Engineer: How does a binder grip a site that mixes exposed nonpolar side chains with acidic, proline-rich loops? The target is PhnB protein from Gracilibacillus.

Target sequence: MPVNPYLMLNGNAREVIEFYEKAFQTEPAEIMTYGDIPGPENETPEEMKSLVVHGRIFIDGTPIMFSDVTPDMEYKEGNNVNLTVVSDNVELLKNAYKILQEDGKLEMEMQKTFWSENYAKLTDKFGIHWQLSSE

Starting 93-residue minibinder: MSLLEKTKVFLKLVEKMQEDGTKNARVVFKEDPDVKRLVEEIINDLENKNNAGTIKFARLFVRVMTEDGGPPNAKLFLKYFSLSLKELIKSLQ

Predicted starting complex, target first:
Amino acid sequence: MPVNPYLMLNGNAREVIEFYEKAFQTEPAEIMTYGDIPGPENETPEEMKSLVVHGRIFIDGTPIMFSDVTPDMEYKEGNNVNLTVVSDNVELLKNAYKILQEDGKLEMEMQKTFWSENYAKLTDKFGIHWQLSSE
Amino acid sequence: MSLLEKTKVFLKLVEKMQEDGTKNARVVFKEDPDVKRLVEEIINDLENKNNAGTIKFARLFVRVMTEDGGPPNAKLFLKYFSLSLKELIKSLQ
């Protein structure tokens, strides 16, 4: 039974999803927002309509899920969890490295290590911590 | 069962999930294995009736119950989902 990432975001989940679609060359996610509720009895406040209820992409076969926090929830970025992509698809990793570093912080530039021919560590512009490692 | 009858049955289930507060929705699915089939039948019936928003919510419900982690505000999700089902019932009467 796999452990899959579920990212909680602060109102920008659609932007984050689209960024990762580009970085990891995924199929477009199906994104549900609070504004997608049908009918005249939709009581969704205007300020919530763009917030993401749920979105999902697949990175090299692994599902990654997303939501926006709602106004009654607290949001805080941490630094102690990393998303690590281990893949034999070197071209995927290199494209992700190029895109994810835009306006982010490189902690280790893509380089050879004793465990990987292509390893990088970075924090992207949305505060998500990544490791990219070729098999 | 008709689409109206199926939707009424499903609405009662969602309302029960809202009332229980502490019950895991995946546990409810395991206790009644016909719930997934009921939702899938509703989705199939709706694809011929152009109810895109309700179909979106029904598909998300099935995905969350079977595959994904749930939305963080489960009460709000269930509230909006029950409103979608009530709107559908109205349109079928």

Analyst: It faces the site with helices 4 and 5 and the loop between them. Every structure and outcome here is a computed prediction about the interface, not a measurement.

Engineer: What does the binder replacement S91E do?

Analyst: S91, on helix 5, has no stable target contact. Predicted binding is unchanged, and the start remains the working design. Glutamate finds no partner either.

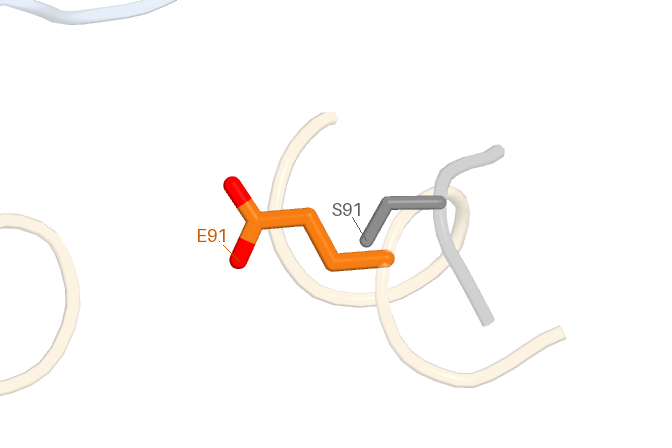
S91E, old side chain gray and new orange, with no target residues (blue in other close-ups) near enough to draw. These views use one predicted model apiece and draw its polar contacts as dashes; the text goes by what most predictions agree on, which may be fewer bonds.

Engineer: And E87V, a turn earlier?

Analyst: E87 rests against target G39 and P40. The variant scores level with the working design and is set aside. Valine still meets G39, suggesting the acid adds little.

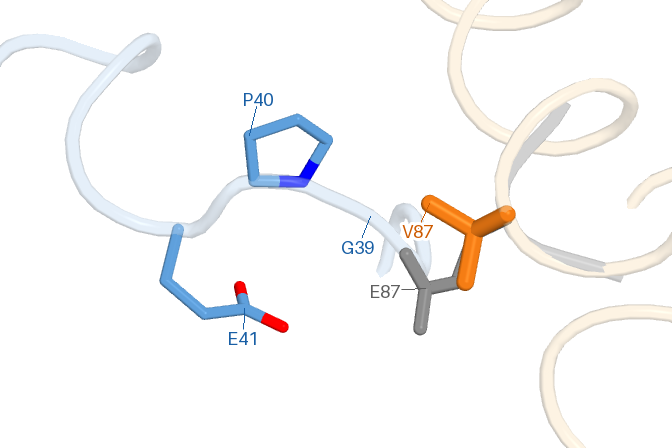
E87V beside target G39, P40 and E41.

Engineer: What about L60Q, E67D and L83E together?

Analyst: On helix 4, L60 touches target M32 and H54, and E67 forms a salt bridge with target R56; L83, on helix 5, lacks a steady partner. Predicted binding is reduced. No reliable binding position emerges, so any of the three could be responsible.

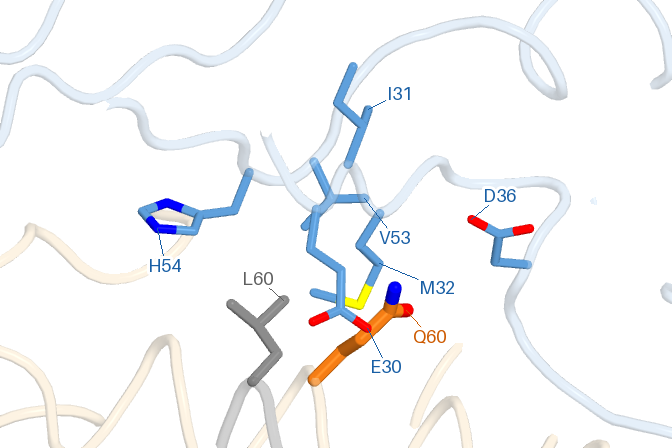
L60Q near target E30, M32 and H54.

Engineer: How do K56G and L60A fare?

Analyst: Both are on helix 4. K56 hydrogen-bonds to the target's I31 backbone, touches its M32 and pairs with its D36, while L60 covers target M32 and H54. The pair is expected to hurt. Its placement is uncertain; plausibly, shorter side chains sacrifice packing and glycine loosens the helix.

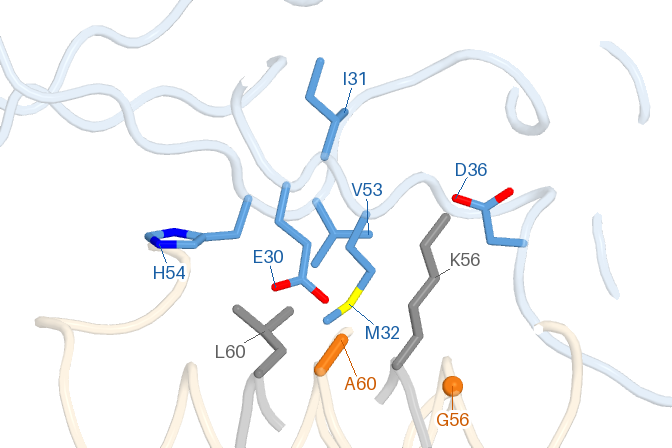
K56G and L60A with target I31, M32, D36 and H54.

Engineer: What follows from the charge reversal E87K?

Analyst: E87 lies against target G39 and P40. Predicted binding is improved, and this becomes the working design. Lysine forms salt bridges with target E41 and E43. Since valine made no difference, gaining positive charge probably matters more than losing the acid. Elsewhere, binder T54 reaches target P38, and binder K56 loses its salt bridge.

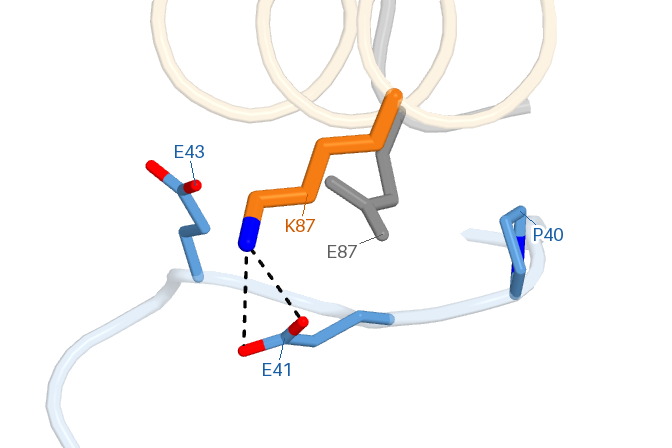
E87K with target P40, E41 and E43, the old binder overlaid on the new pose.

Engineer: And the round with T54F and D68E?

Analyst: T54, on helix 4, touches target P38. Loop residue D68 hydrogen-bonds to target H54, pairs with its R56 and contacts its M65. The variant scores below the working design. E68 keeps the polar links but packs less, while F54 only grazes P38. The longer acid may fit poorly, though neither replacement is isolated.

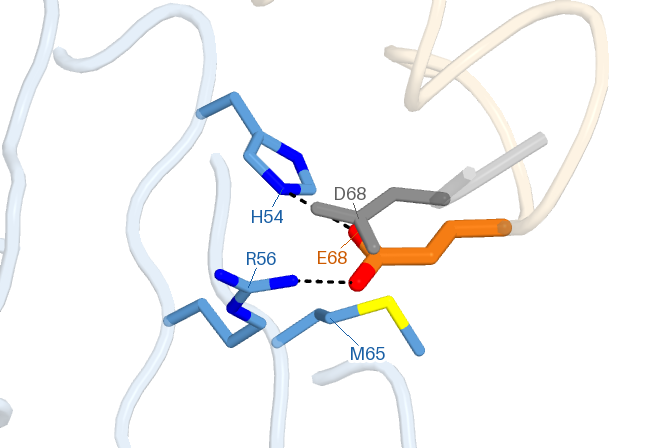
D68E among target H54, R56 and M65.

Engineer: What happens with L38K and S84N?

Analyst: L38, on helix 3, has no lasting target contact; S84, on helix 5, hydrogen-bonds to the target's P38 backbone. Predicted binding is weaker. N84 leans on target I37 instead, and K38 makes no contact. The lost hydrogen bond is a likely cause.

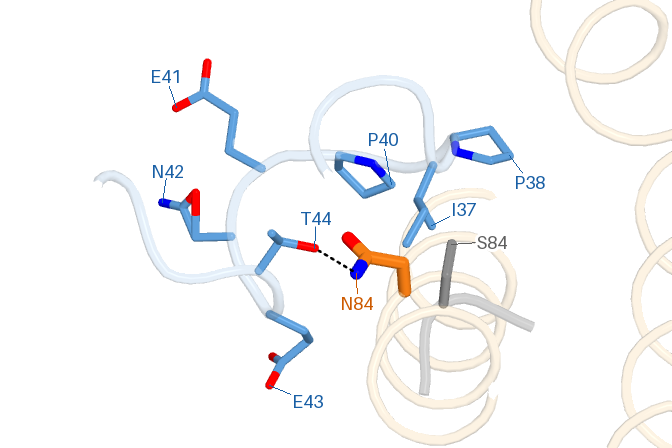
S84N beside target I37, P38 and neighboring loop residues.

Engineer: How about F61G, P71T and F81S?

Analyst: F61, on helix 4, brushes target M32, loop residue P71 meets target V53, and F81, on helix 5, covers target P38. Together they reduce predicted binding. The complex has no dependable arrangement, perhaps because losing two aromatic rings and a rigid proline costs both packing and shape.

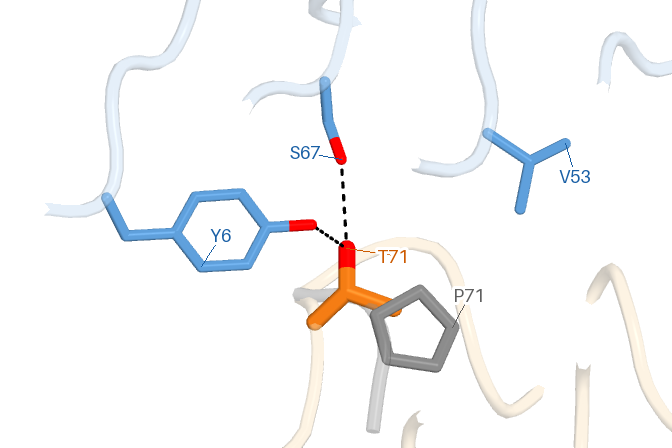
P71T near target Y6, V53 and S67.

Engineer: What do I43V, L83K and S91E give?

Analyst: I43, on helix 3, and S91 lack steady partners, while L83 skims target E43. Predicted binding is stronger, so all three join the working design. K83 forms a salt bridge with E43, E91 rests on target P40, and V43 stays uninvolved. Binder R59 also pairs with target E30. S91E was neutral earlier, making K83's charge a plausible but unproven explanation.

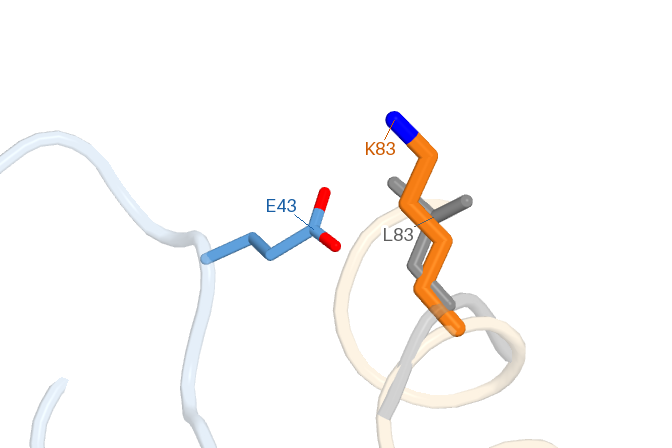
L83K with target E43.

Engineer: And S84N alone?

Analyst: S84 still bonds to the target's P38 backbone. Predicted binding is sharply reduced. Asparagine touches target N42 and bonds to the target's E43 backbone instead. Both N84 variants lose the P38 bond, suggesting that serine's short reach suits this loop and another hydrogen bond is no substitute.

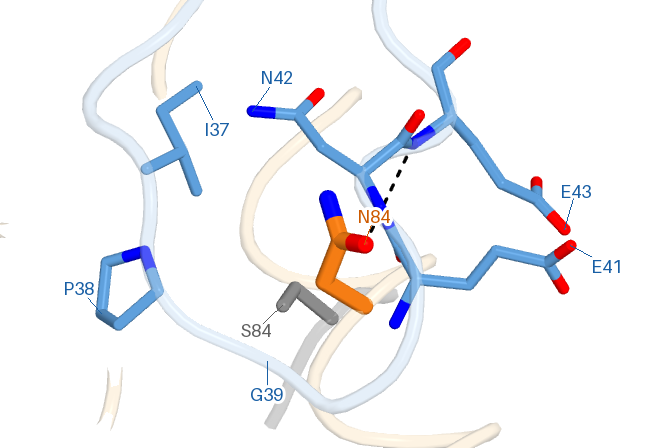
S84N with target P38, N42 and E43.

Engineer: What about F57I and E67F, on helix 4?

Analyst: F57 nestles among target M32, D36, I37 and P38; E67 now only brushes target R56. This scores far below the working design. No trustworthy placement results. Isoleucine may be unable to cover the ring's broad footprint, but E67F could contribute.

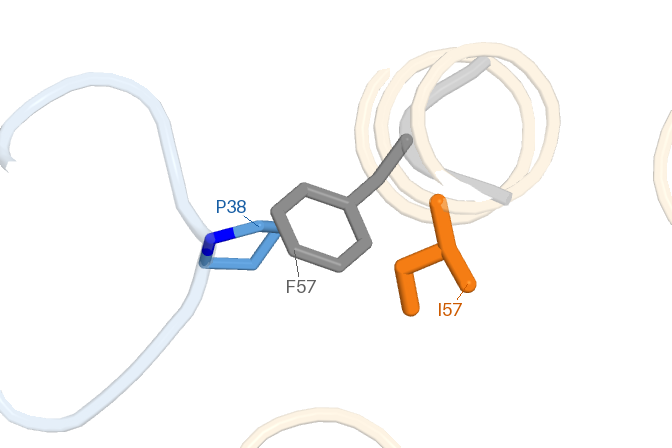
F57I near target P38, the old binder overlaid on the new pose.

Engineer: What comes of D20K and L46K?

Analyst: Neither D20, on helix 1, nor loop residue L46 steadily contacts the target. The pair is expected to help, and both carry forward. The lysines find no partners and binder R59 loses its salt bridge, so contacts do not explain the gain. Long-range attraction to the acidic target is one possibility.

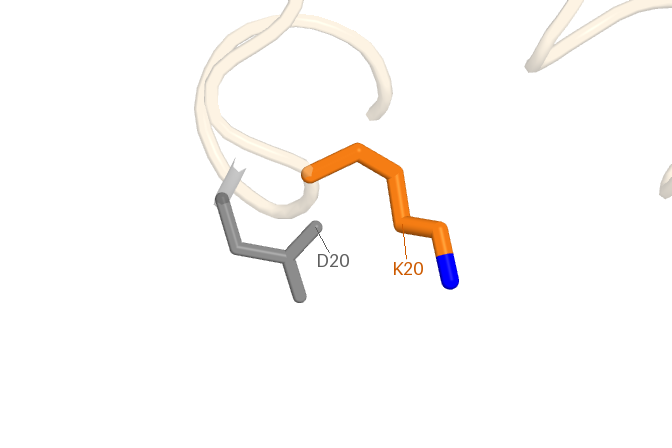
D20K, with no target residue close enough to draw.

Engineer: And P71L, K83G and S84E?

Analyst: P71 touches target V53, K83 pairs with target E43, and S84 bonds to the target's P38 backbone. Predicted binding is much weaker. Where the binder sits becomes unclear. Removing a positive charge and adding an acid beside an acidic loop probably hurts, though the effects cannot be separated.

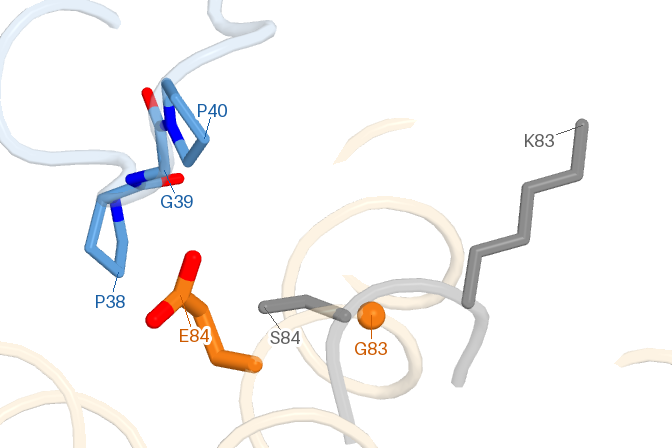
S84E and K83G near target P38, G39 and P40, the old binder overlaid on the new pose.

Engineer: How does the round with E67W, F77L and F81D go?

Analyst: E67 grazes target R56. On helix 5, F77 contacts target M32, Y34, I37 and V53, and F81 meets target P38. These replacements greatly reduce predicted binding. The new contacts are uncertain, but shrinking one ring and exchanging another for an acid may break up the nonpolar face.

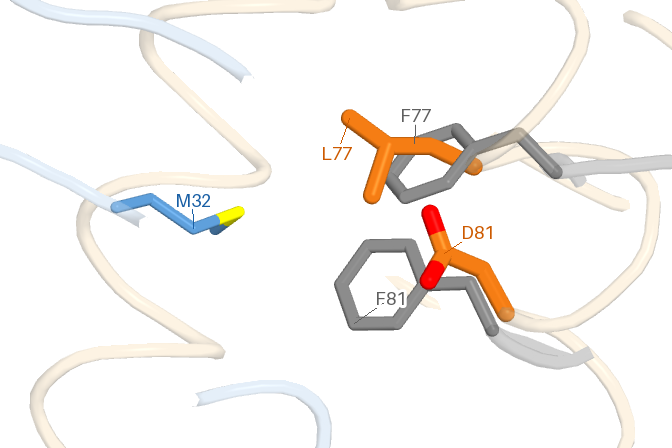
F77L and F81D with target M32, the old binder overlaid on the new pose.

Engineer: What about F10M with T54F?

Analyst: F10, on helix 1, has no stable target contact, and T54 now just skims target P38. The result scores far below the working design. F54 also only skims it, and the binder shifts, with its F57 leaving target D36 and P38. F10M might disturb the binder's own packing.

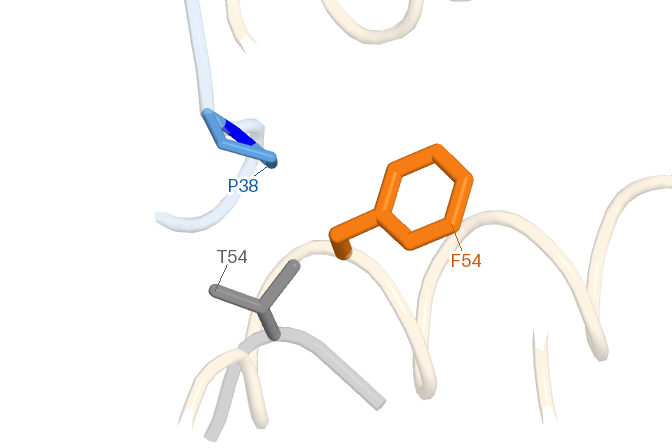
T54F beside target P38.

Engineer: And T54F with S82R and E91I?

Analyst: T54 lightly touches target P38; on helix 5, S82 has no steady partner and E91 meets target P40. Predicted binding is improved, and all three enter the working design. F54 now settles against P38, I91 lies on P40, and R82 makes no lasting contact. Nonpolar side chains plausibly suit these proline rings, but T54F also appears in two losing rounds, so no single replacement earns the credit.

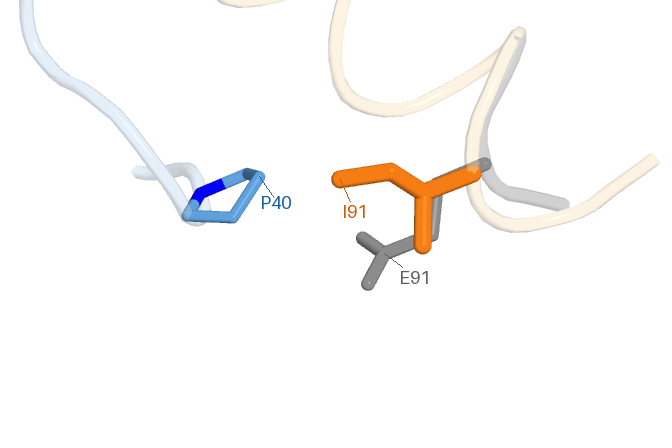
E91I beside target P40.

Engineer: What do V64N and P71F do?

Analyst: V64, on helix 4, contacts target H54, and P71 rests on target V53. They are expected to hurt considerably. N64 adds a hydrogen bond to H54 and F71 still reaches V53, but binder F77 loses target M32. Burying a polar amide or losing proline's rigidity may outweigh the new bond.

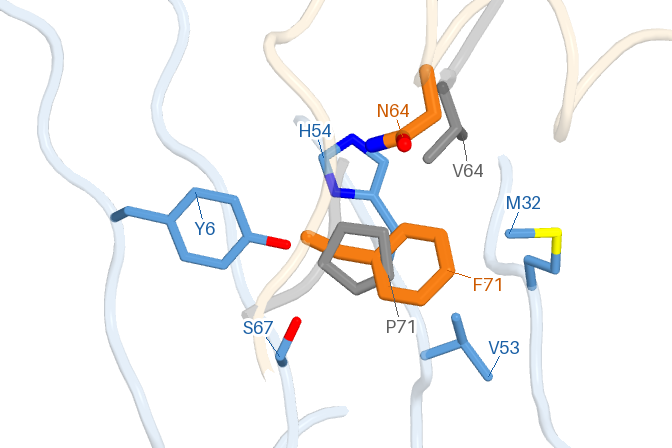
P71F and V64N with target M32, V53 and H54.

Engineer: Which design is best overall?

Analyst: The one carrying D20K, I43V, L46K, T54F, S82R, L83K, E87K and S91I relative to the start. Its predicted binding is far stronger, with a confidently modelled interface.

Final sequence: MSLLEKTKVFLKLVEKMQEKGTKNARVVFKEDPDVKRLVEEIVNDKENKNNAGFIKFARLFVRVMTEDGGPPNAKLFLKYFRKSLKKLIKILQ

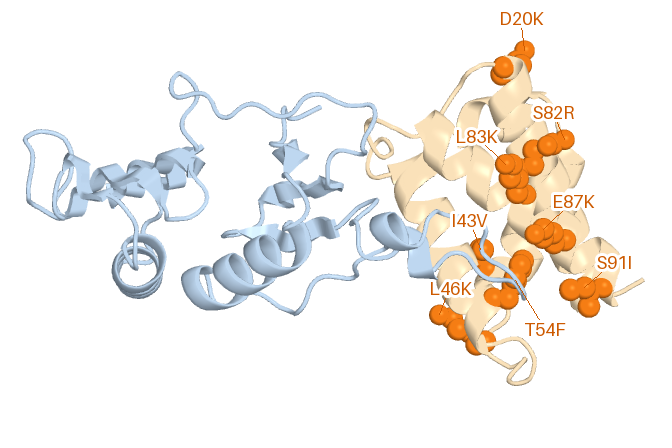
The final complex, target pale blue and binder pale orange, with side chains that differ from the start as orange spheres.

Engineer: So what does this target want from a binder?

Analyst: The predictions favor a nonpolar center, with binder F57, L60 and F77 around target M32. Binder F54 and F81 cover target P38, while binder L88 and I91 cover target P40. Beside these, they favor lysines at binder positions 83 and 87, facing the target's E41 and E43 patch, and a small serine at 84 bonding to the P38 backbone. At the other end, binder V64 and P71 meet target H54 and V53, binder D68 links target H54 and R56, and binder N73 bonds to target T70 and D72.

The clearest thing to avoid is asparagine at 84. The predictions also disfavor stripping the aromatic rings, making binder L60 small or polar, and replacing binder P71, although those warnings rest on combined replacements.